User: The target is a bacterial DUF6036 domain-containing protein, paired here with an 84-residue minibinder.

Target sequence: MKDIINLARELNRTKARYVIVGGIAVIQQGFTRATEDIDLLVDSDKVNLQKVIDSVSKLPDHAASELTPHDFEEYEVIRVADEIVVDLMISASGIDYSQAESGIVALKIQGVSIPFANAELLLQMKQGVREKDVLDRRFLEALIKNIKK

Starting binder: DRRRDVTIPGYRRRSLIVRVGGRAFPFVFFLPDRDRDRDRDRDRRLRLLYRLDEDGYRVRAYRYGDQAVVAVIYRGDVFDYTLR

Modelled complex:
């Protein structure tokens, strides 16, 4: 919960261009439990990518500290598994930041302006995410059982 | 090594890097453009593609239909991701 606000405060301090997408963007008022991964769609400009990296590197485990802007050209998703999990991407379901920009709604939460994807933008991303979430739960349960044996 | 090809007809290149505990685990998969019937195949099996057990890390990558599942386990926490 407060982790997303703290991350957004740091991203805003560096003036990074980003938007929260995925499940959290749908549950804007209801994130009373910070158990979901934070999904960030970020502008692919290399100066902006460095701002994002610097901001995410402030997470307590510093898991993002050795990332470079070039990594966003090599990997479609960068999963930063720190105290919280932050997924970084320059394209979500074929939509980049400039295409998403008109669908950003900034909400002020505890004094912090946080950019969320609006309902129309989330619907454009819907098919992959929703189908994936159902399959992910079944896979994860089986995977965890097999690994912990 | 099919991971070196830029394109493979009928397949999508998908990539992910997971950073946890000061270590990075990069993945590149080639997934088929179409899957048979993911929703009705309750006996569908995870096909192991990659395994690493070292330095307190357990890393697994599986293929399941047209998807790849990556799991990194470290200090009892599971950091998983599904690529479609």
């Amino acid at each position: 919960m407060k982790d997303i606000i703290n991350l957004a405060r740091e991203l805003n301090r560096t003036k990074a261009r980003y938007v929260i997408v995925g499940g959290i963007a749908v549950i804007q008022q209801g994130f009373t439990r910070a158990t979901e991964d934070i999904d960030l769609l970020v502008d692919s400009d290399k100066v902006n990518l460095q701002k994002v990296i610097d901001s995410v590197s402030k997470l307590p485990d510093h898991a993002a500290s050795e990332l470079t802007p070039h990594d966003f050209e090599e990997y479609e998703v960068i999963r930063v598994a720190d105290e919280i999990v932050v997924d970084l991407m320059i394209s979500a379901s074929g939509i980049d930041y400039s295409q998403a920009e008109s669908g950003i709604v900034a909400l002020k939460i505890q004094g912090v302006s946080i950019p969320f994807a609006n309902a129309e933008l989330l619907l454009q991303m819907k098919q992959g995410v929703r189908e994936k979430d159902v399959l992910d739960r079944r896979f994860l349960e089986a995977l965890i059982k097999n690994i912990k044996k | 090594d099919r991971r070196r090809d830029v394109t493979i007809p009928g397949y999508r290149r998908r990539s992910l890097i997971v950073r946890v505990g000061g270590r990075a685990f990069p993945f590149v998969f080639f997934l088929p453009d179409r899957d048979r019937d993911r929703d009705r195949d309750r006996d569908r099996r995870l096909r192991l593609l990659y395994r690493l057990d070292e330095d307190g890390y357990r890393v697994r990558a599986y293929r399941y239909g047209d998807q790849a599942v990556v799991a990194v386990i470290y200090r009892g926490d599971v950091f998983d991701y599904t690529l479609r």

Where does the binder sit?

Advisor: Its first strand pairs with the target strand running from Val77 to Ala81, beside several acidic residues. Other binder strands cover a target helix bearing Phe139, Leu143 and Ile147. All structures and binding effects here are computed, and confirming them would take experiments. Each mutant is compared with the template, the best design so far.

User: What does Y81E do?

Advisor: It is expected to reduce affinity sharply. Binder Tyr81, on strand 6, rests against target Val77, Arg79 and Asp87. The mutant has no reliable pose, but glutamate probably sacrifices that packing while bringing negative charge near Asp87.

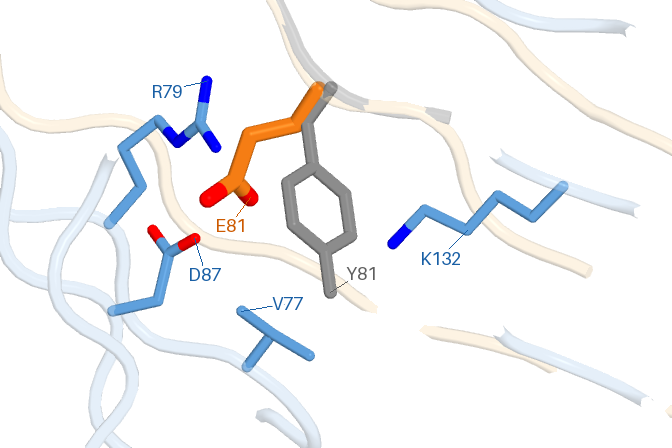
Y81E beside target Val77, Arg79 and Asp87, with the old side chain gray, the new one orange and target residues blue. Throughout, dashed lines are the polar contacts of just the one model drawn; the text goes by what most predictions agree on, which may be fewer bonds.

User: And R19E, on strand 1?

Advisor: This mutant is predicted to bind far more weakly. Binder Arg19 forms a salt bridge with target Glu66, hydrogen-bonds to the Ala63 backbone and touches Leu67. Reversing the charge plausibly turns attraction into repulsion, though the resulting arrangement is uncertain.

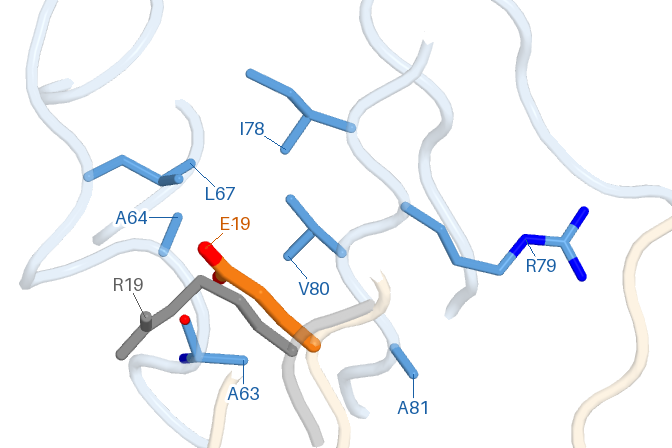
R19E near target Ala63, Leu67 and Val80.

User: What about Y64D+Y81L?

Advisor: Together they are expected to reduce affinity greatly. Binder Tyr64, on strand 4, meets target Phe139, so the pair removes aromatic rings facing both the target's helix and its strand. No dependable pose emerges, and neither replacement can be blamed alone.

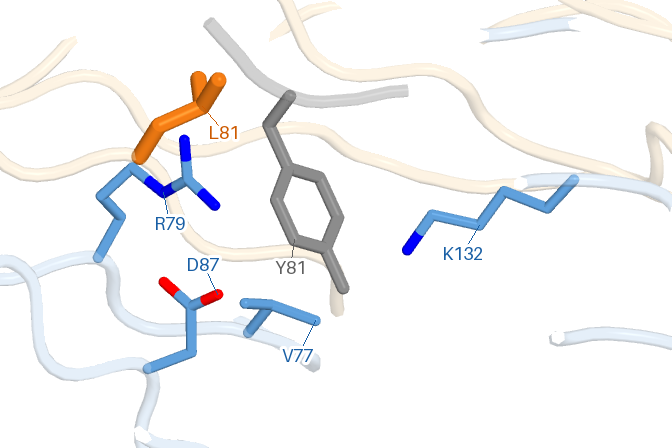
Y81L beside target Val77, Arg79 and Asp87.

User: How does D80Y fare?

Advisor: Much weaker binding is predicted. Binder Asp80, on strand 6, hydrogen-bonds to target Arg79 through its own backbone, which tyrosine could also do. The ring may be too bulky here, but the mutant cannot be placed well enough to tell.

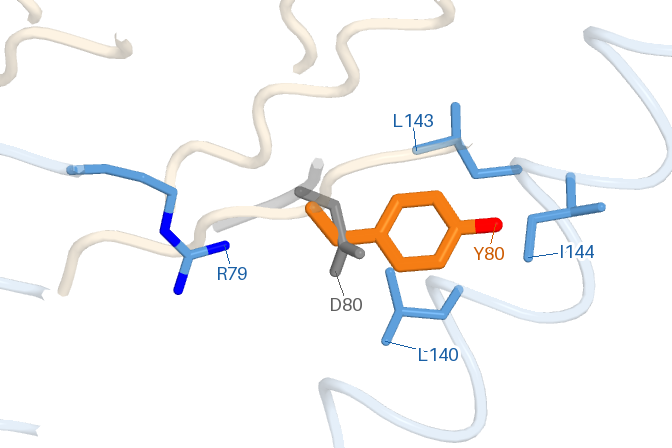
D80Y with target Arg79, Leu140 and Ile144.

User: What happens with R19L?

Advisor: It is expected to enhance affinity, and becomes the template. Binder Leu19 gives up the links to target Glu66 and Ala63, keeps the Leu67 contact and the backbone bonds to Arg79 and Ala81, and adds packing against Val80. Nonpolar contact seems worth more here than the salt bridge. Elsewhere, binder Arg84 leaves target Gly128.

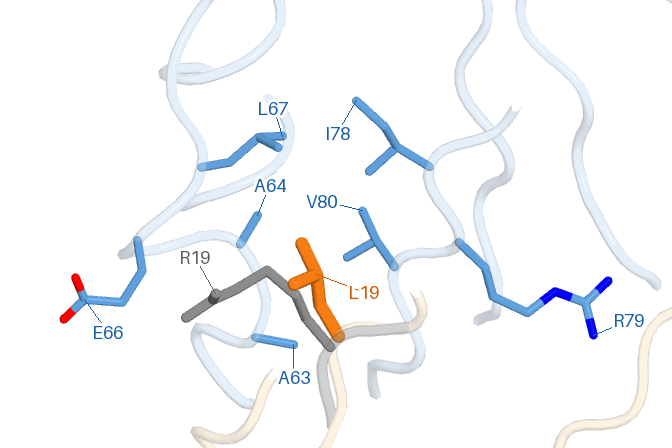
R19L among target Glu66, Leu67 and Val80.

User: And R14Q?

Advisor: The mutant is predicted to bind more weakly. Binder Arg14, on strand 1, lies against target Glu76 and forms a salt bridge with it. Neutral glutamine only grazes that residue, suggesting that the charge pair matters.

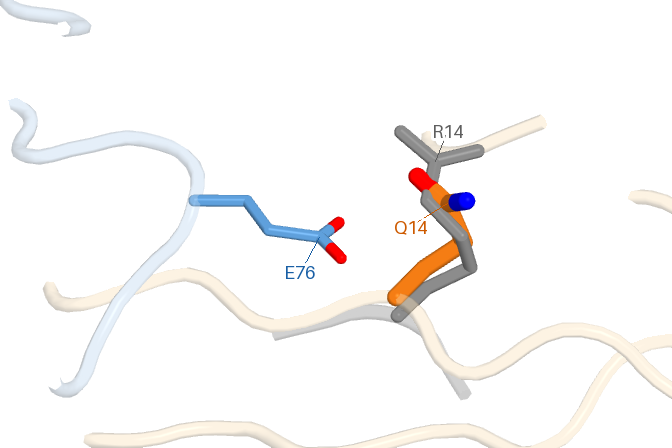
R14Q beside target Glu76.

User: What does F79S do?

Advisor: A large reduction in affinity is expected. Binder Phe79, on strand 6, covers target Ala81 and Val85. Small, polar serine probably cannot fill that hydrophobic space, and the mutant's position on the target is unresolved.

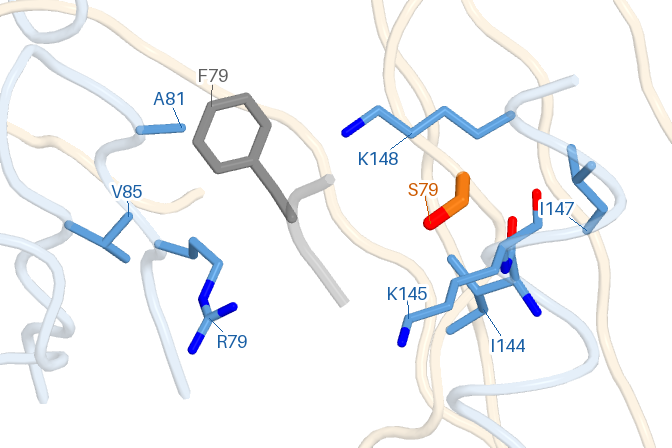
F79S near target Ala81, Val85 and Ile144.

User: How about S15Y?

Advisor: It is predicted to bind much more weakly. Binder Ser15, on strand 1, tucks against target Tyr75 and hydrogen-bonds to the backbone of Glu74 and Glu76. Tyrosine yields no trustworthy pose; its ring may crowd a spot suited to a short hydroxyl side chain.

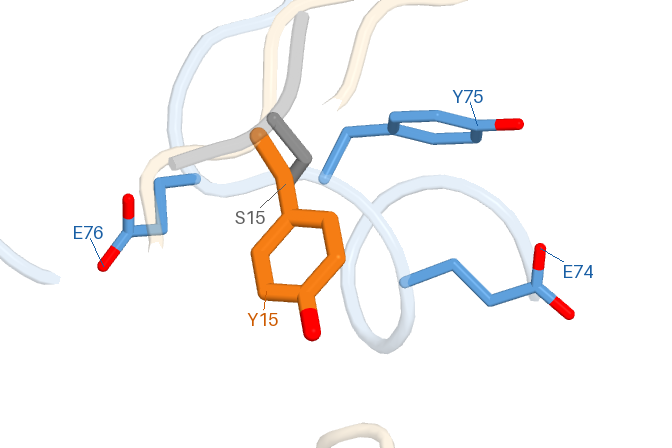
S15Y with target Glu74, Tyr75 and Glu76.

User: And Q67S, on strand 5?

Advisor: Predicted affinity is about the same, so the template stays. Binder Gln67 only brushes target Asp133 and Asp136, and serine makes no lasting contact, so there is apparently little to lose.

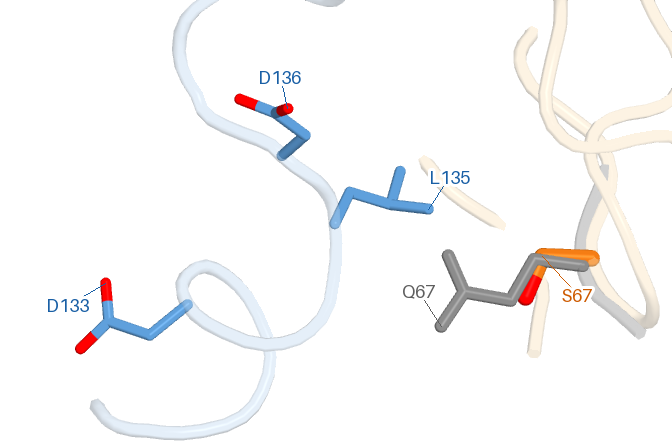
Q67S near target Asp133, Leu135 and Asp136.

User: What comes of V18M+Q67E?

Advisor: The pair is expected to reduce affinity severely. Binder Val18 lies against target Arg79 within the paired strand, whereas binder Gln67 is peripheral. Losing a compact, strand-favoring valine could be the cause, but two replacements and an uncertain pose leave that open.

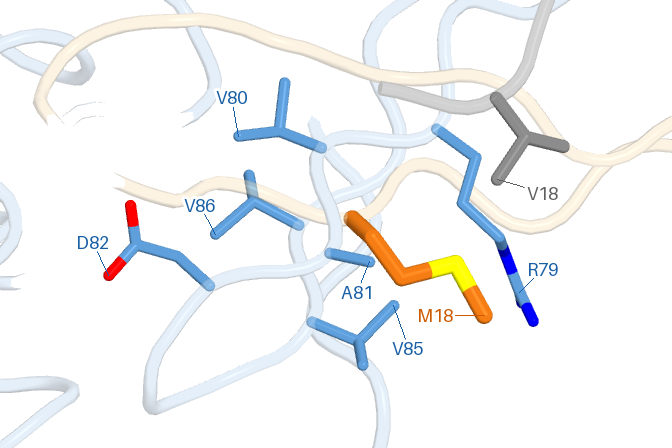
V18M beside target Arg79, Ala81 and Val85.

User: What about I17L?

Advisor: This mutant is predicted to bind more tightly and is carried forward. On strand 1, binder Leu17 preserves the backbone bonds to target Val77 and Arg79 and the packing against Tyr75 and Ile78, while also reaching Asp71. Branching farther from the backbone seems to fit this surface better.

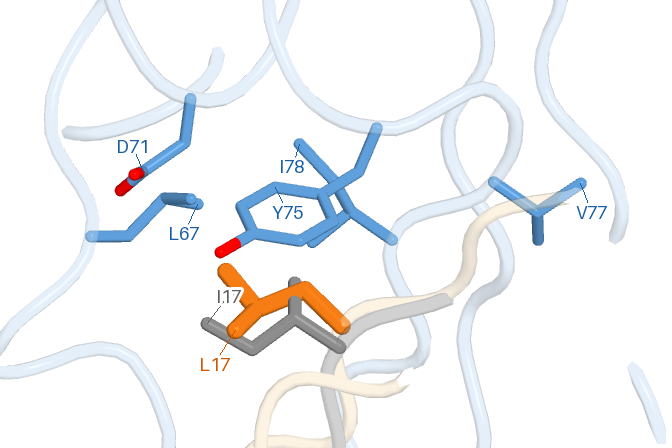
I17L among target Asp71, Tyr75 and Ile78.

User: And A71I+D77R?

Advisor: Enhanced affinity is expected, and both replacements join the template. On strand 5, binder Ala71 hardly reaches target Ile147, whereas isoleucine nestles against Leu140, Leu143, Ile144 and Ile147. On strand 6, binder Asp77 has no stable partner, whereas arginine forms a salt bridge with target Asp61, leans on Glu83 and hydrogen-bonds to the backbone of Asp82 and Glu83. Both look complementary, but their contributions cannot be separated.

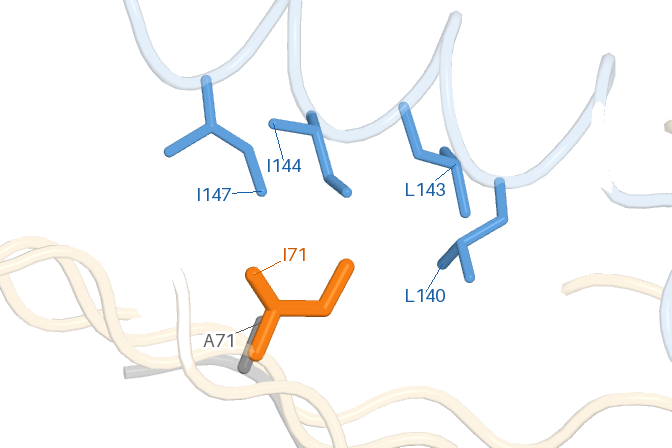
A71I against target Leu140, Leu143, Ile144 and Ile147.

User: How does L17V fare?

Advisor: It is predicted to bind more weakly. Valine retains target Tyr75 and Ile78 but misses Asp71, as isoleucine does, which suggests that leucine's reach matters. Binder Leu19 picks up target Ile78, but binder Gly22 and Ala24 lose their respective contacts with target Ser65 and Glu66.

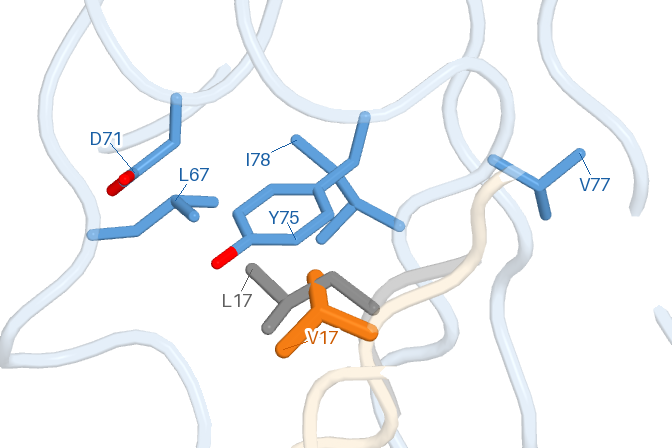
L17V among target Asp71, Tyr75 and Ile78.

User: What does D80S do?

Advisor: Expected affinity is essentially unchanged, and the template keeps Asp80. Serine maintains the backbone bond to target Arg79 and drops a contact with Leu140, while binder Thr82 gains one with target Val134. Taken with D80Y, this suggests that size matters more here than charge.

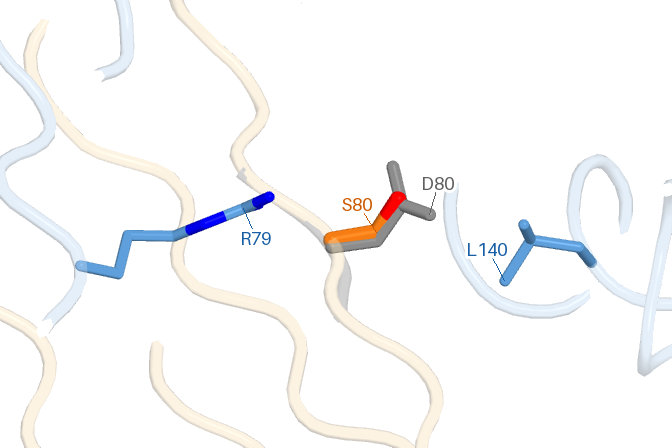
D80S beside target Arg79 and Leu140.

User: And A24S+G76D?

Advisor: The mutant is predicted to bind about as tightly, so neither replacement is kept. On strand 2, binder Ser24 trades alanine's packing against target Glu66 for hydrogen bonds, perhaps an even exchange. Binder loop position 76 only skims target Lys148 as either glycine or aspartate.

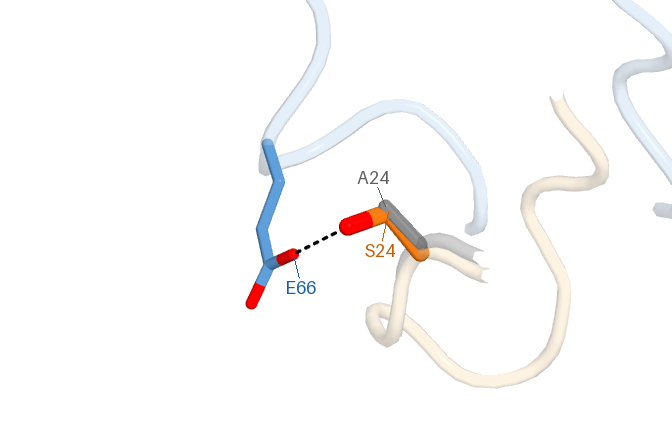
A24S beside target Glu66.

User: What about Q67E alone?

Advisor: No appreciable change in affinity is expected, and the template stands. Binder Gln67 now hydrogen-bonds to the backbone of target Asp133; glutamate merely brushes Val134 and Leu135, and binder Ile71 loses target Leu140. This tolerance points to V18M as the likely problem in the earlier pair, although the template differs.

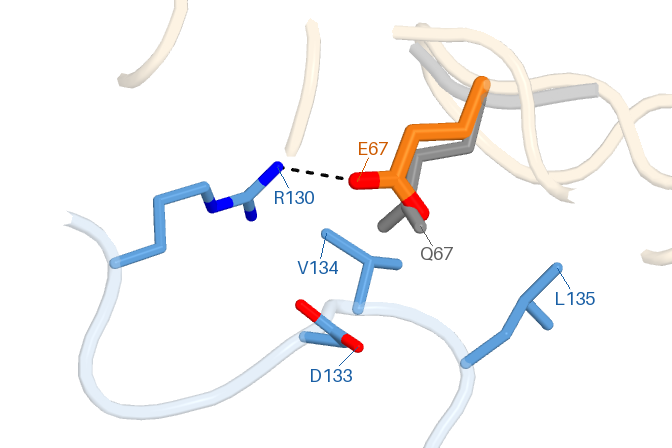
Q67E near target Asp133, Val134 and Leu135.

User: What happens with L19D?

Advisor: Far weaker binding is predicted. Binder Leu19 sits against target Leu67 and Val80, while the mutant finds no convincing pose. Like glutamate, aspartate would put negative charge in a nonpolar spot near target Glu66, probably explaining why both fare badly where arginine is tolerated.

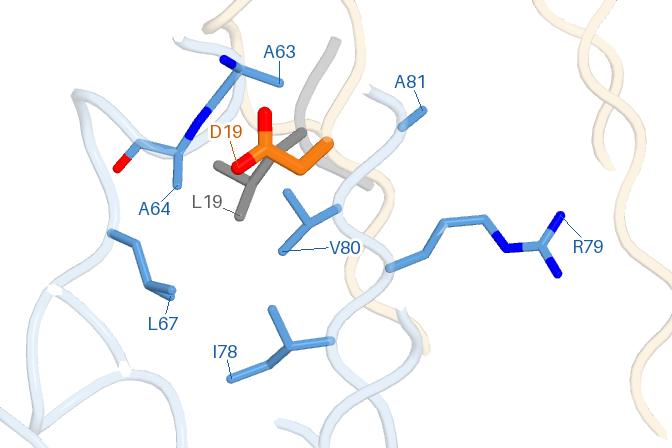
L19D near target Leu67, Ile78 and Val80.

User: And R42D?

Advisor: It is expected to leave affinity much as it is, and is not adopted. Binder Arg42, in a loop, lies against target Phe139, while aspartate has no persistent target contact. That loop interaction appears dispensable.

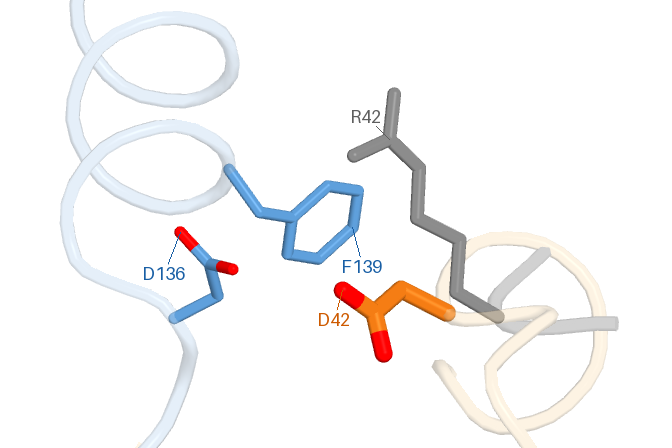
R42D near target Asp136 and Phe139.

User: Which design comes out best overall?

Advisor: The one carrying I17L+R19L+A71I+D77R, which is predicted to bind far more tightly than the start, with a confidently modelled interface.

Its sequence: DRRRDVTIPGYRRRSLLVLVGGRAFPFVFFLPDRDRDRDRDRDRRLRLLYRLDEDGYRVRAYRYGDQAVVIVIYRGRVFDYTLR

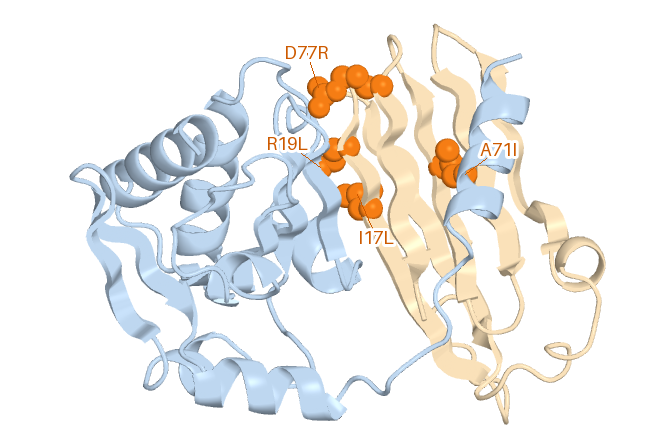
The whole final complex, with the target pale blue, the binder pale orange and side chains that differ from the start as orange spheres.

User: What does this target want from a binder?

Advisor: The predictions favor a binder strand that pairs with the backbone of target Val77 to Ala81 and presents leucines at positions 17 and 19. Along that strand, they favor Arg14 opposite target Glu76, a small serine at 15 and probably valine at 18. On binder strand 6, they favor aromatic Phe79 and Tyr81 around a small residue at 80. Binder Ile71 against the hydrophobic helix and Arg77 near target Asp61 are favored as a pair, while binder positions 24, 42, 67 and 76 seem tolerant.

The changes to avoid, for their predicted cost in affinity, are acidic side chains at binder positions 19 and 81, bulky rings at 15 and 80, smaller side chains at 17 and 79, and loss of the positive charge at 14.